# Side-chain mutations in a minibinder against a RapZ C-terminal domain-containing protein

The target is a RapZ C-terminal domain-containing protein from Eubacteriales, possibly represented here by a single domain. Its binding site combines a helical surface, an exposed β-strand and neighboring loops. The binder, a 93-residue miniprotein, lays its first helix against the helical surface and pairs its first strand with the target's strand.

Target sequence: MKIKVLSFGFGNGMVDYADYVFDVRCLQNPYWVESLRPKRGTDAEVADYIFSHPESALFFGQALQLVQTAASLAEKKQKELLVVAFGCTGGHHRSVACAERMAGELRKQYDVQVVHRDIDKGDPPAV

Starting binder: GSDDDVLASLYLFYSRLLSTAIDFIKAVADDDDDDDDDDDDVRIVIQPGYDDDDDDDDDLIFYLRLSSKKGRSARYRAVFNKKTGSYSIEEIQ

Backbone model:
């Protein structure tokens, strides 16, 4: 079974084809830290900022357990593809960081593809 | 201290939210409607609530939307009070 882990921004529309959607706007938002704002959830500094907060680590740990259980049950049902999505406002920081970390954990057992739908959207061009 | 108590309560809250979702997944898998296996797929959306009410902003709110292709569905509103560590999870329309 293959797993697709997707990040997106709600500002660019919901993902209707995902089996699991985790809205992570409740997590600590790096946008309000000026040095992190231009970075992305693929940068270690951004991920460290988010997951150093115990509340965010707890939420993610529970999401991982849910997805691992769901993947085990889906595999017994011979499902070929499971789609797990993380959403935040812009799709740059929190959803990207969560998707990368989830993919890293799931690759221990599954073939995982990561797609960051909106990671490069919403940046104004330099004037 | 009280911060440790809130964090422990938050763990319990997320654990209950997870268990609600897992119970739904298992119920769909155990459904007595075994004629067509294609319809066992589920969709689960976990989404924080935006509360515009006089934002004391001290509650963590989640909506849990559960559905299957066979037509089973459930919706829950889960509320965690950050001040007290108390929580509720209730099925909604």
């Amino acid at each position: 079974m293959k797993i697709k882990v997707l990040s997106f921004g709600f500002g660019n529309g919901m993902v209707d084809y995902a089996d699991y959607v985790f809205d992570v706007r409740c997590l600590q938002n790096p946008y309000w830290v000026e040095s992190l704002r231009p970075k992305r959830g693929t940068d270690a500094e951004v991920a460290d900022y988010i997951f150093s907060h115990p509340e965010s680590a707890l939420f993610f740990g529970q999401a991982l357990q849910l997805v691992q259980t769901a993947a085990s049950l889906a595999e017994k049902k011979q499902k070929e593809l499971l789609v797990v999505a993380f959403g935040c406002t812009g799709g740059h920081h929190r959803s990207v960081a969560c998707a990368e970390r989830m993919a890293g954990e799931l690759r221990k057992q599954y073939d995982v593809q990561v797609v960051h739908r909106d990671i490069d959207k919403g940046d104004p061009p330099a004037v | 201290g009280s911060d440790d108590d809130v964090l422990a309560s938050l763990y319990l809250f997320y654990s209950r939210l997870l268990s609600t979702a897992i119970d739904f997944i298992k119920a769909v898998a155990d459904d007595d409607d075994d004629d067509d296996d294609d319809d066992d797929d589920v969709r689960i959306v976990i989404q924080p609530g935006y509360d515009d009410d006089d934002d004391d902003d001290d509650d963590l709110i989640f909506y849990l939307r559960l559905s299957s292709k066979k037509g089973r569905s459930a919706r829950y509103r889960a509320v965690f009070n950050k001040k007290t560590g108390s929580y509720s999870i209730e099925e909604i329309q």

All structures and binding outcomes described here are computational predictions, not measurements. Each step makes one mutation in the reference, meaning the best binder design so far, initially the starting sequence.

## Step 1: F62A

F62A is strongly disfavored by the calculation. F62, in the binder's second strand, rests against target C26 and F59, and with alanine there the binder cannot be placed reliably. The aromatic ring probably supplies hydrophobic coverage that a methyl group cannot.

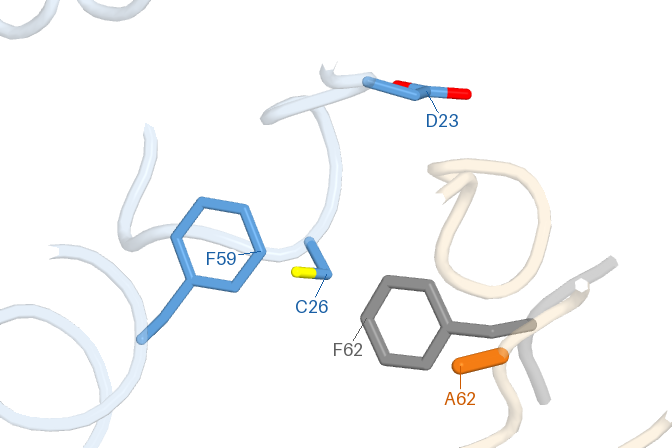
F62A beside target D23, C26 and F59, with the old side chain gray, the new one orange and target residues blue. These views use one predicted model apiece and draw its polar contacts as dashes; the text goes by what most predictions agree on, which may be fewer bonds.

## Step 2: L10F

The predicted effect of L10F is large and negative. Leucine in the binder's first helix lies against target E55, whereas the phenylalanine variant has no well-defined binding mode. A rigid ring may be too bulky here.

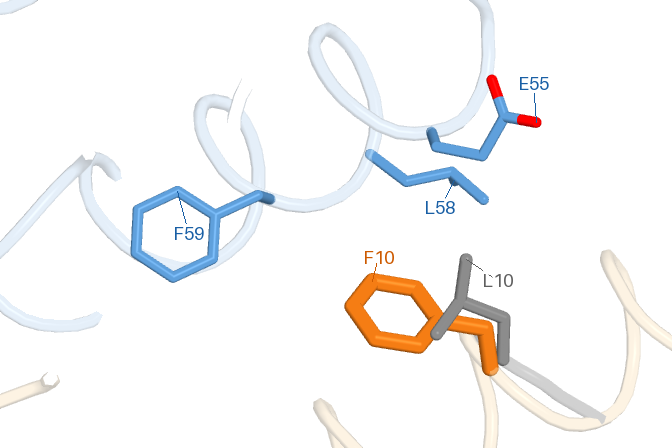
L10F, overlaid on the reference pose, with target E55, L58 and F59.

## Step 3: I44N

The calculation heavily disfavors I44N. In the binder's first strand, I44 contacts target Y20 and forms backbone hydrogen bonds with target D19 and V21. Asparagine keeps the Y20 and V21 interactions but loses the D19 bond. Elsewhere, binder A21 leaves target L66, while the backbone of binder A29 gains a hydrogen bond to target K77. A polar amide likely suits both the strand and the aromatic neighbor less well than isoleucine.

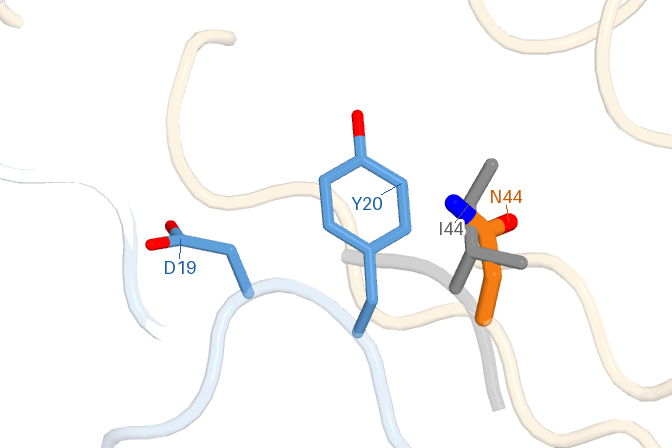
I44N with target D19 and Y20.

## Step 4: I46V

I46V is favored by the calculation and enters the reference. Both residues pair through the backbone with target V21 and D23 and touch target F22, but valine also contacts target F59. Binder Q47 gains a hydrogen bond to target D23, and binder L10 and P48 reach target L58 and C26, respectively. Removing one carbon while keeping a strand-friendly β-branch may let the binder's first strand settle closer.

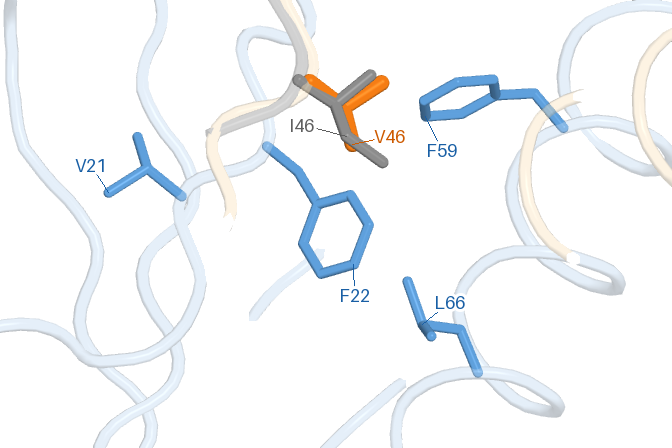
I46V among target V21, F22, F59 and L66.

## Step 5: A21V

A21V has a strongly negative predicted effect. The alanine, in the binder's first helix, meets target L66; with valine, no dependable complex emerges. Space between the helices may be tight, and valine is also a poorer helix former.

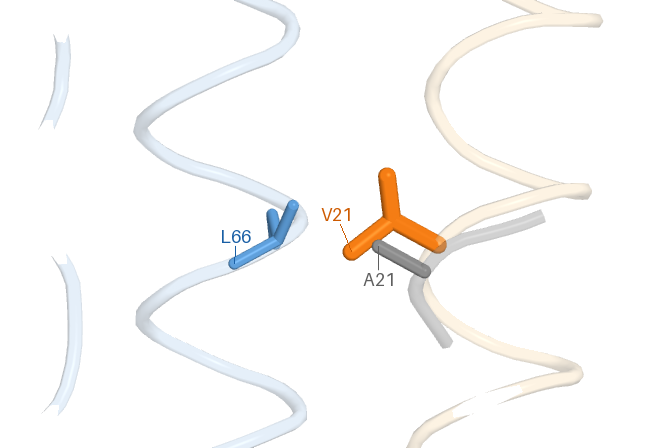
A21V next to target L66.

## Step 6: D41W

D41W is sharply disfavored by the calculation. The binder's loop aspartate forms a salt bridge with target K79, whereas tryptophan only grazes that lysine and target D19. Binder I25 gains contact with target L73, but binder F62 leaves target F59 and binder Q47 loses its hydrogen bond. The missing charge pair plausibly contributes to the penalty.

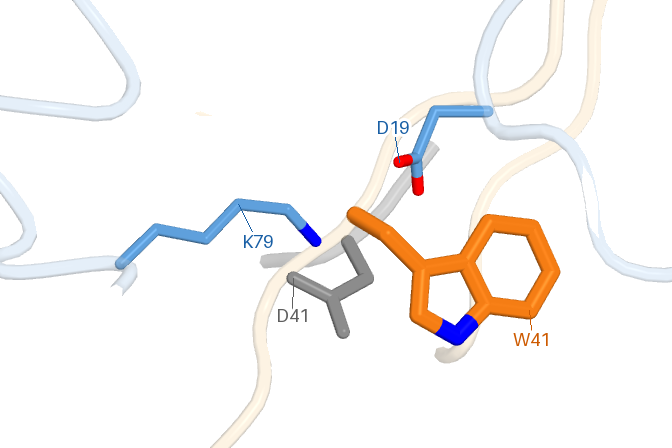
D41W with target D19 and K79.

## Step 7: R43G

For R43G, the predicted effect is strongly negative. From the binder's first strand, arginine hydrogen-bonds to the backbone of target V15, D16 and A18 and lies against D16. Glycine merely brushes target D19, and binder Q47 loses its hydrogen bond, although binder I25 reaches target L73. This suggests that the arginine anchors the strand to the target loop.

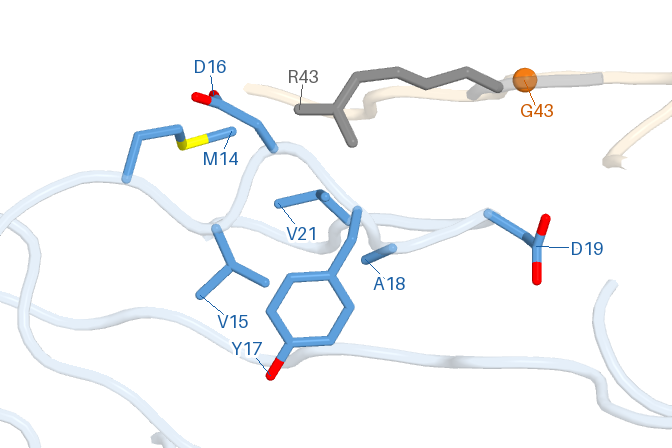
R43G alongside target M14 through D19 and V21.

## Step 8: Y14F

The calculation strongly disfavors Y14F. At this position in the binder's first helix, both rings contact target L58, F59 and Q62. Only the hydroxyl is removed, and the contacts do not explain its apparent importance.

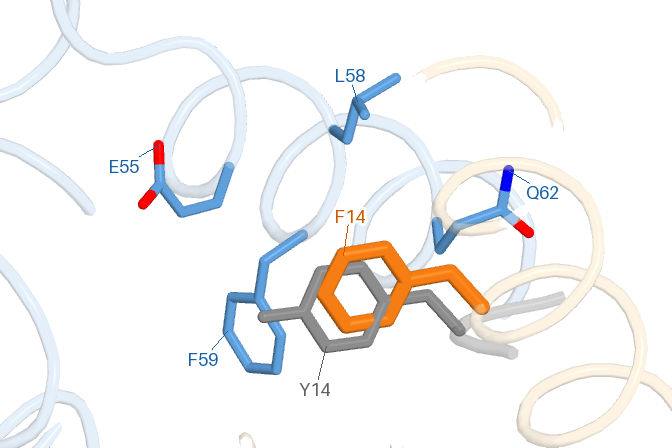
Y14F with target E55, L58, F59 and Q62.

## Step 9: L10V

L10V is about neutral in the calculation, so the reference keeps leucine. Leucine touches target E55 and L58, while valine retains only L58, and binder K82 forms a new salt bridge with target E55. That charge pair may offset the lost packing.

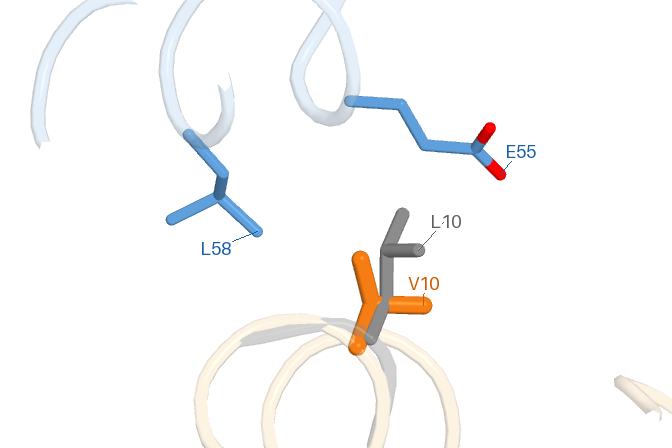
L10V beside target E55 and L58.

## Step 10: R43K

The predicted effect of R43K is negative. Of arginine's hydrogen bonds to the backbone of target V15, D16 and A18, lysine keeps only that to D16, and binder Q47 loses its bond to target D23. Positive charge alone seems insufficient, probably because arginine's broad guanidinium group can span several backbone carbonyls.

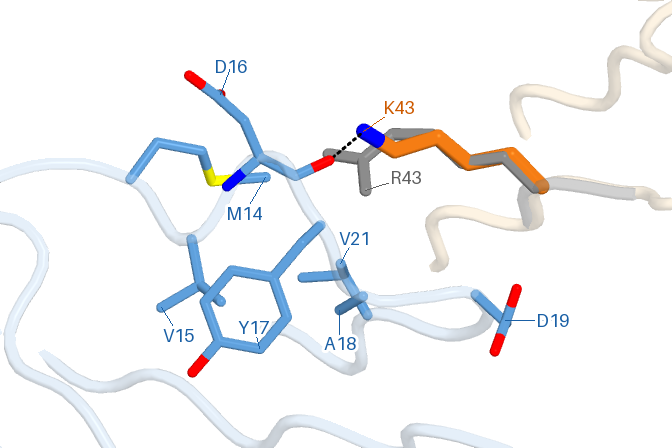
R43K alongside target M14 through D19 and V21.

## Step 11: Y50P

Y50P leaves the prediction essentially unchanged and is not carried forward. Neither residue in this binder loop makes a persistent contact with the target, which may be why so different a side chain is tolerated.

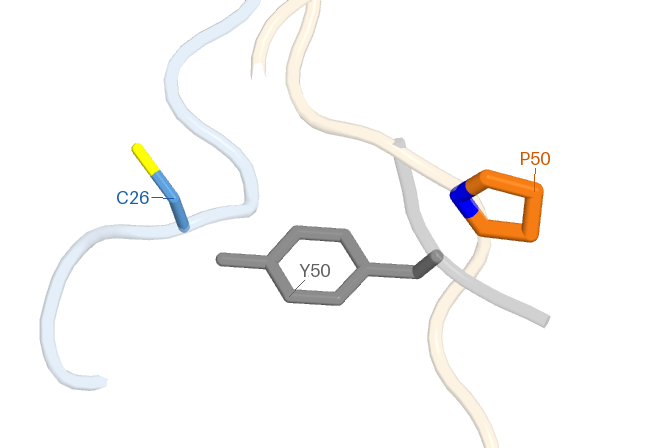
Y50P shown with target C26.

## Step 12: A29R

A29R is heavily disfavored by the calculation. Alanine in the binder's first helix scarcely reaches target K77. Arginine contacts target L73 but brings its positive charge near target K76. The salt bridge between binder D40 and target K77 disappears, as does the hydrogen bond from binder Q47. Repulsion from these lysines is a likely cause.

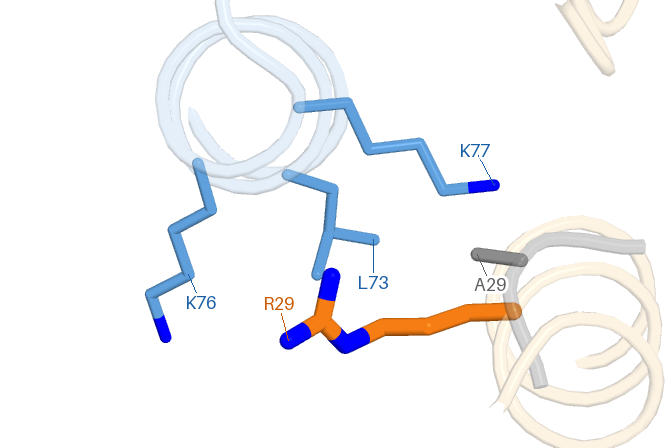
A29R with target L73, K76 and K77.

## Step 13: I22T

The calculation disfavors I22T. Isoleucine in the binder's first helix spans target L66 and T69, whereas threonine touches only T69. The smaller, more polar side chain presumably covers this hydrophobic patch less well.

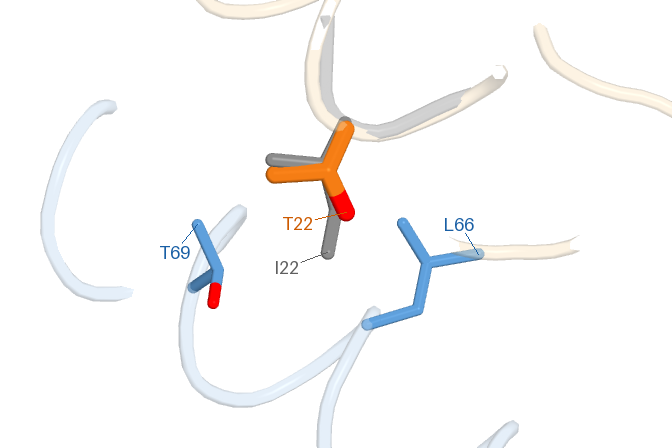
I22T beside target L66 and T69.

## Step 14: V46A

V46A has a large negative predicted effect. Alanine preserves the backbone pairing with target V21 and D23 but gives up contact with target F22 and F59. Binder I25 gains target L73, yet the binder loses its D40 salt bridge, its Q47 hydrogen bond and the bond from R43 to target A18. Together with step 4, this suggests a size optimum at valine, with alanine too short to reach the aromatic rings.

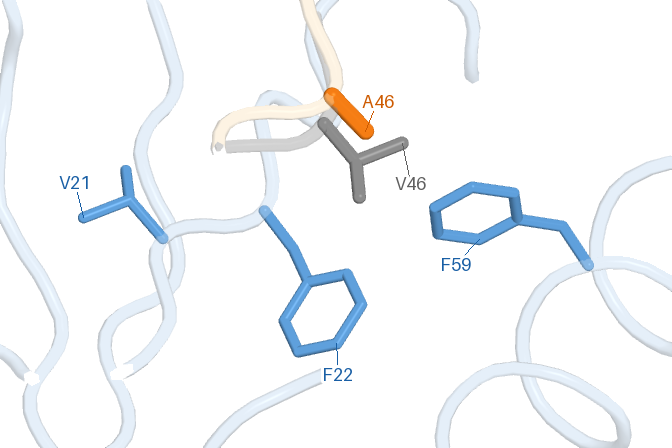
V46A with target V21, F22 and F59.

## Step 15: I22W

I22W is strongly disfavored by the calculation. Where isoleucine fits against target L66 and T69, tryptophan leaves the binder's placement uncertain. Given the threonine result, the position appears to need a hydrophobic residue of moderate size.

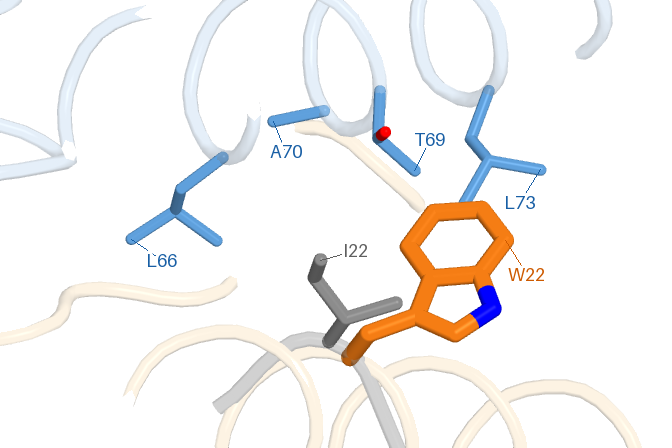
I22W, overlaid on the reference pose, with target L66, T69, A70 and L73.

## Step 16: L10F

L10F, now made in the reference carrying I46V, again has a strongly negative predicted effect. Leucine's contacts with target E55 and L58 give way to a complex that cannot be modelled with confidence. Since valine is tolerated, excess bulk remains a reasonable explanation.

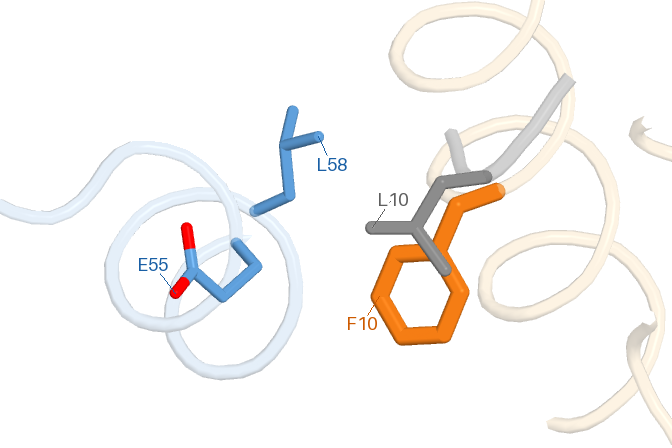
L10F, overlaid on the reference pose, with target E55 and L58.

## Step 17: L18M

The predicted effect of L18M is positive, and it joins the reference. Leucine in the binder's first helix contacts target Q62, A63 and L66. Methionine keeps these and extends to target F22 and F59, the rings that binder V46 also touches. Its flexible, unbranched chain probably reaches deeper between the target's helix and strand.

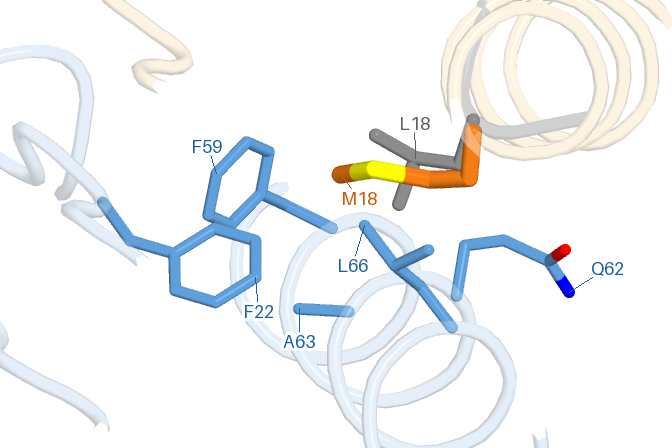
L18M among target F22, F59, Q62, A63 and L66.

## The design with I46V and L18M

The best design combines I46V and L18M. It is strongly favored over the starting binder by the calculation, and its interface is predicted with confidence.

Final binder: GSDDDVLASLYLFYSRLMSTAIDFIKAVADDDDDDDDDDDDVRIVVQPGYDDDDDDDDDLIFYLRLSSKKGRSARYRAVFNKKTGSYSIEEIQ

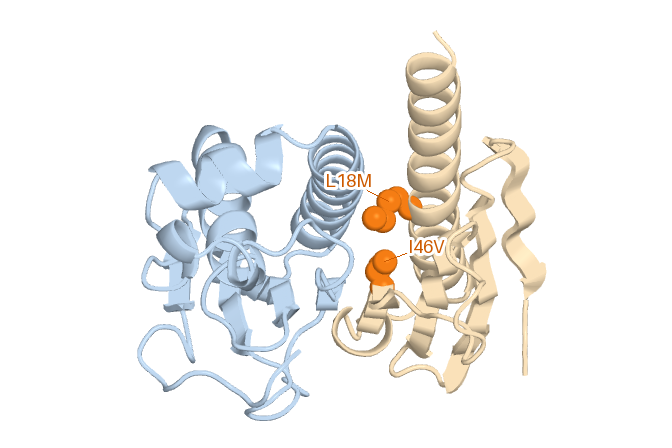
The final complex, with the target pale blue, the binder pale orange and the side chains changed by I46V and L18M as orange spheres.

## What the target asks of a binder

The predictions favor closely fitted hydrophobic side chains around target F22, F59 and L66. On the binder, this means flexible methionine at 18, valine at 46, phenylalanine at 62, small alanine at 21 and isoleucine at 22. Tyrosine is preferred to phenylalanine at 14, and either leucine or valine serves at 10. Along the paired strand, the calculation favors isoleucine at 44 against target Y20 and arginine at 43 to hydrogen-bond with the target's loop backbone. Acidic binder residues at 40 and 41 complement target K77 and K79, although only 41 is tested directly.

The predictions argue against added bulk at binder positions 10, 21 and 22, polar replacements at 22 and 44, and cutting 43, 46 or 62 back to a minimal residue. They also disfavor lysine in place of arginine at 43, tryptophan in place of the acid at 41, and a positive charge at 29 facing the target's lysines.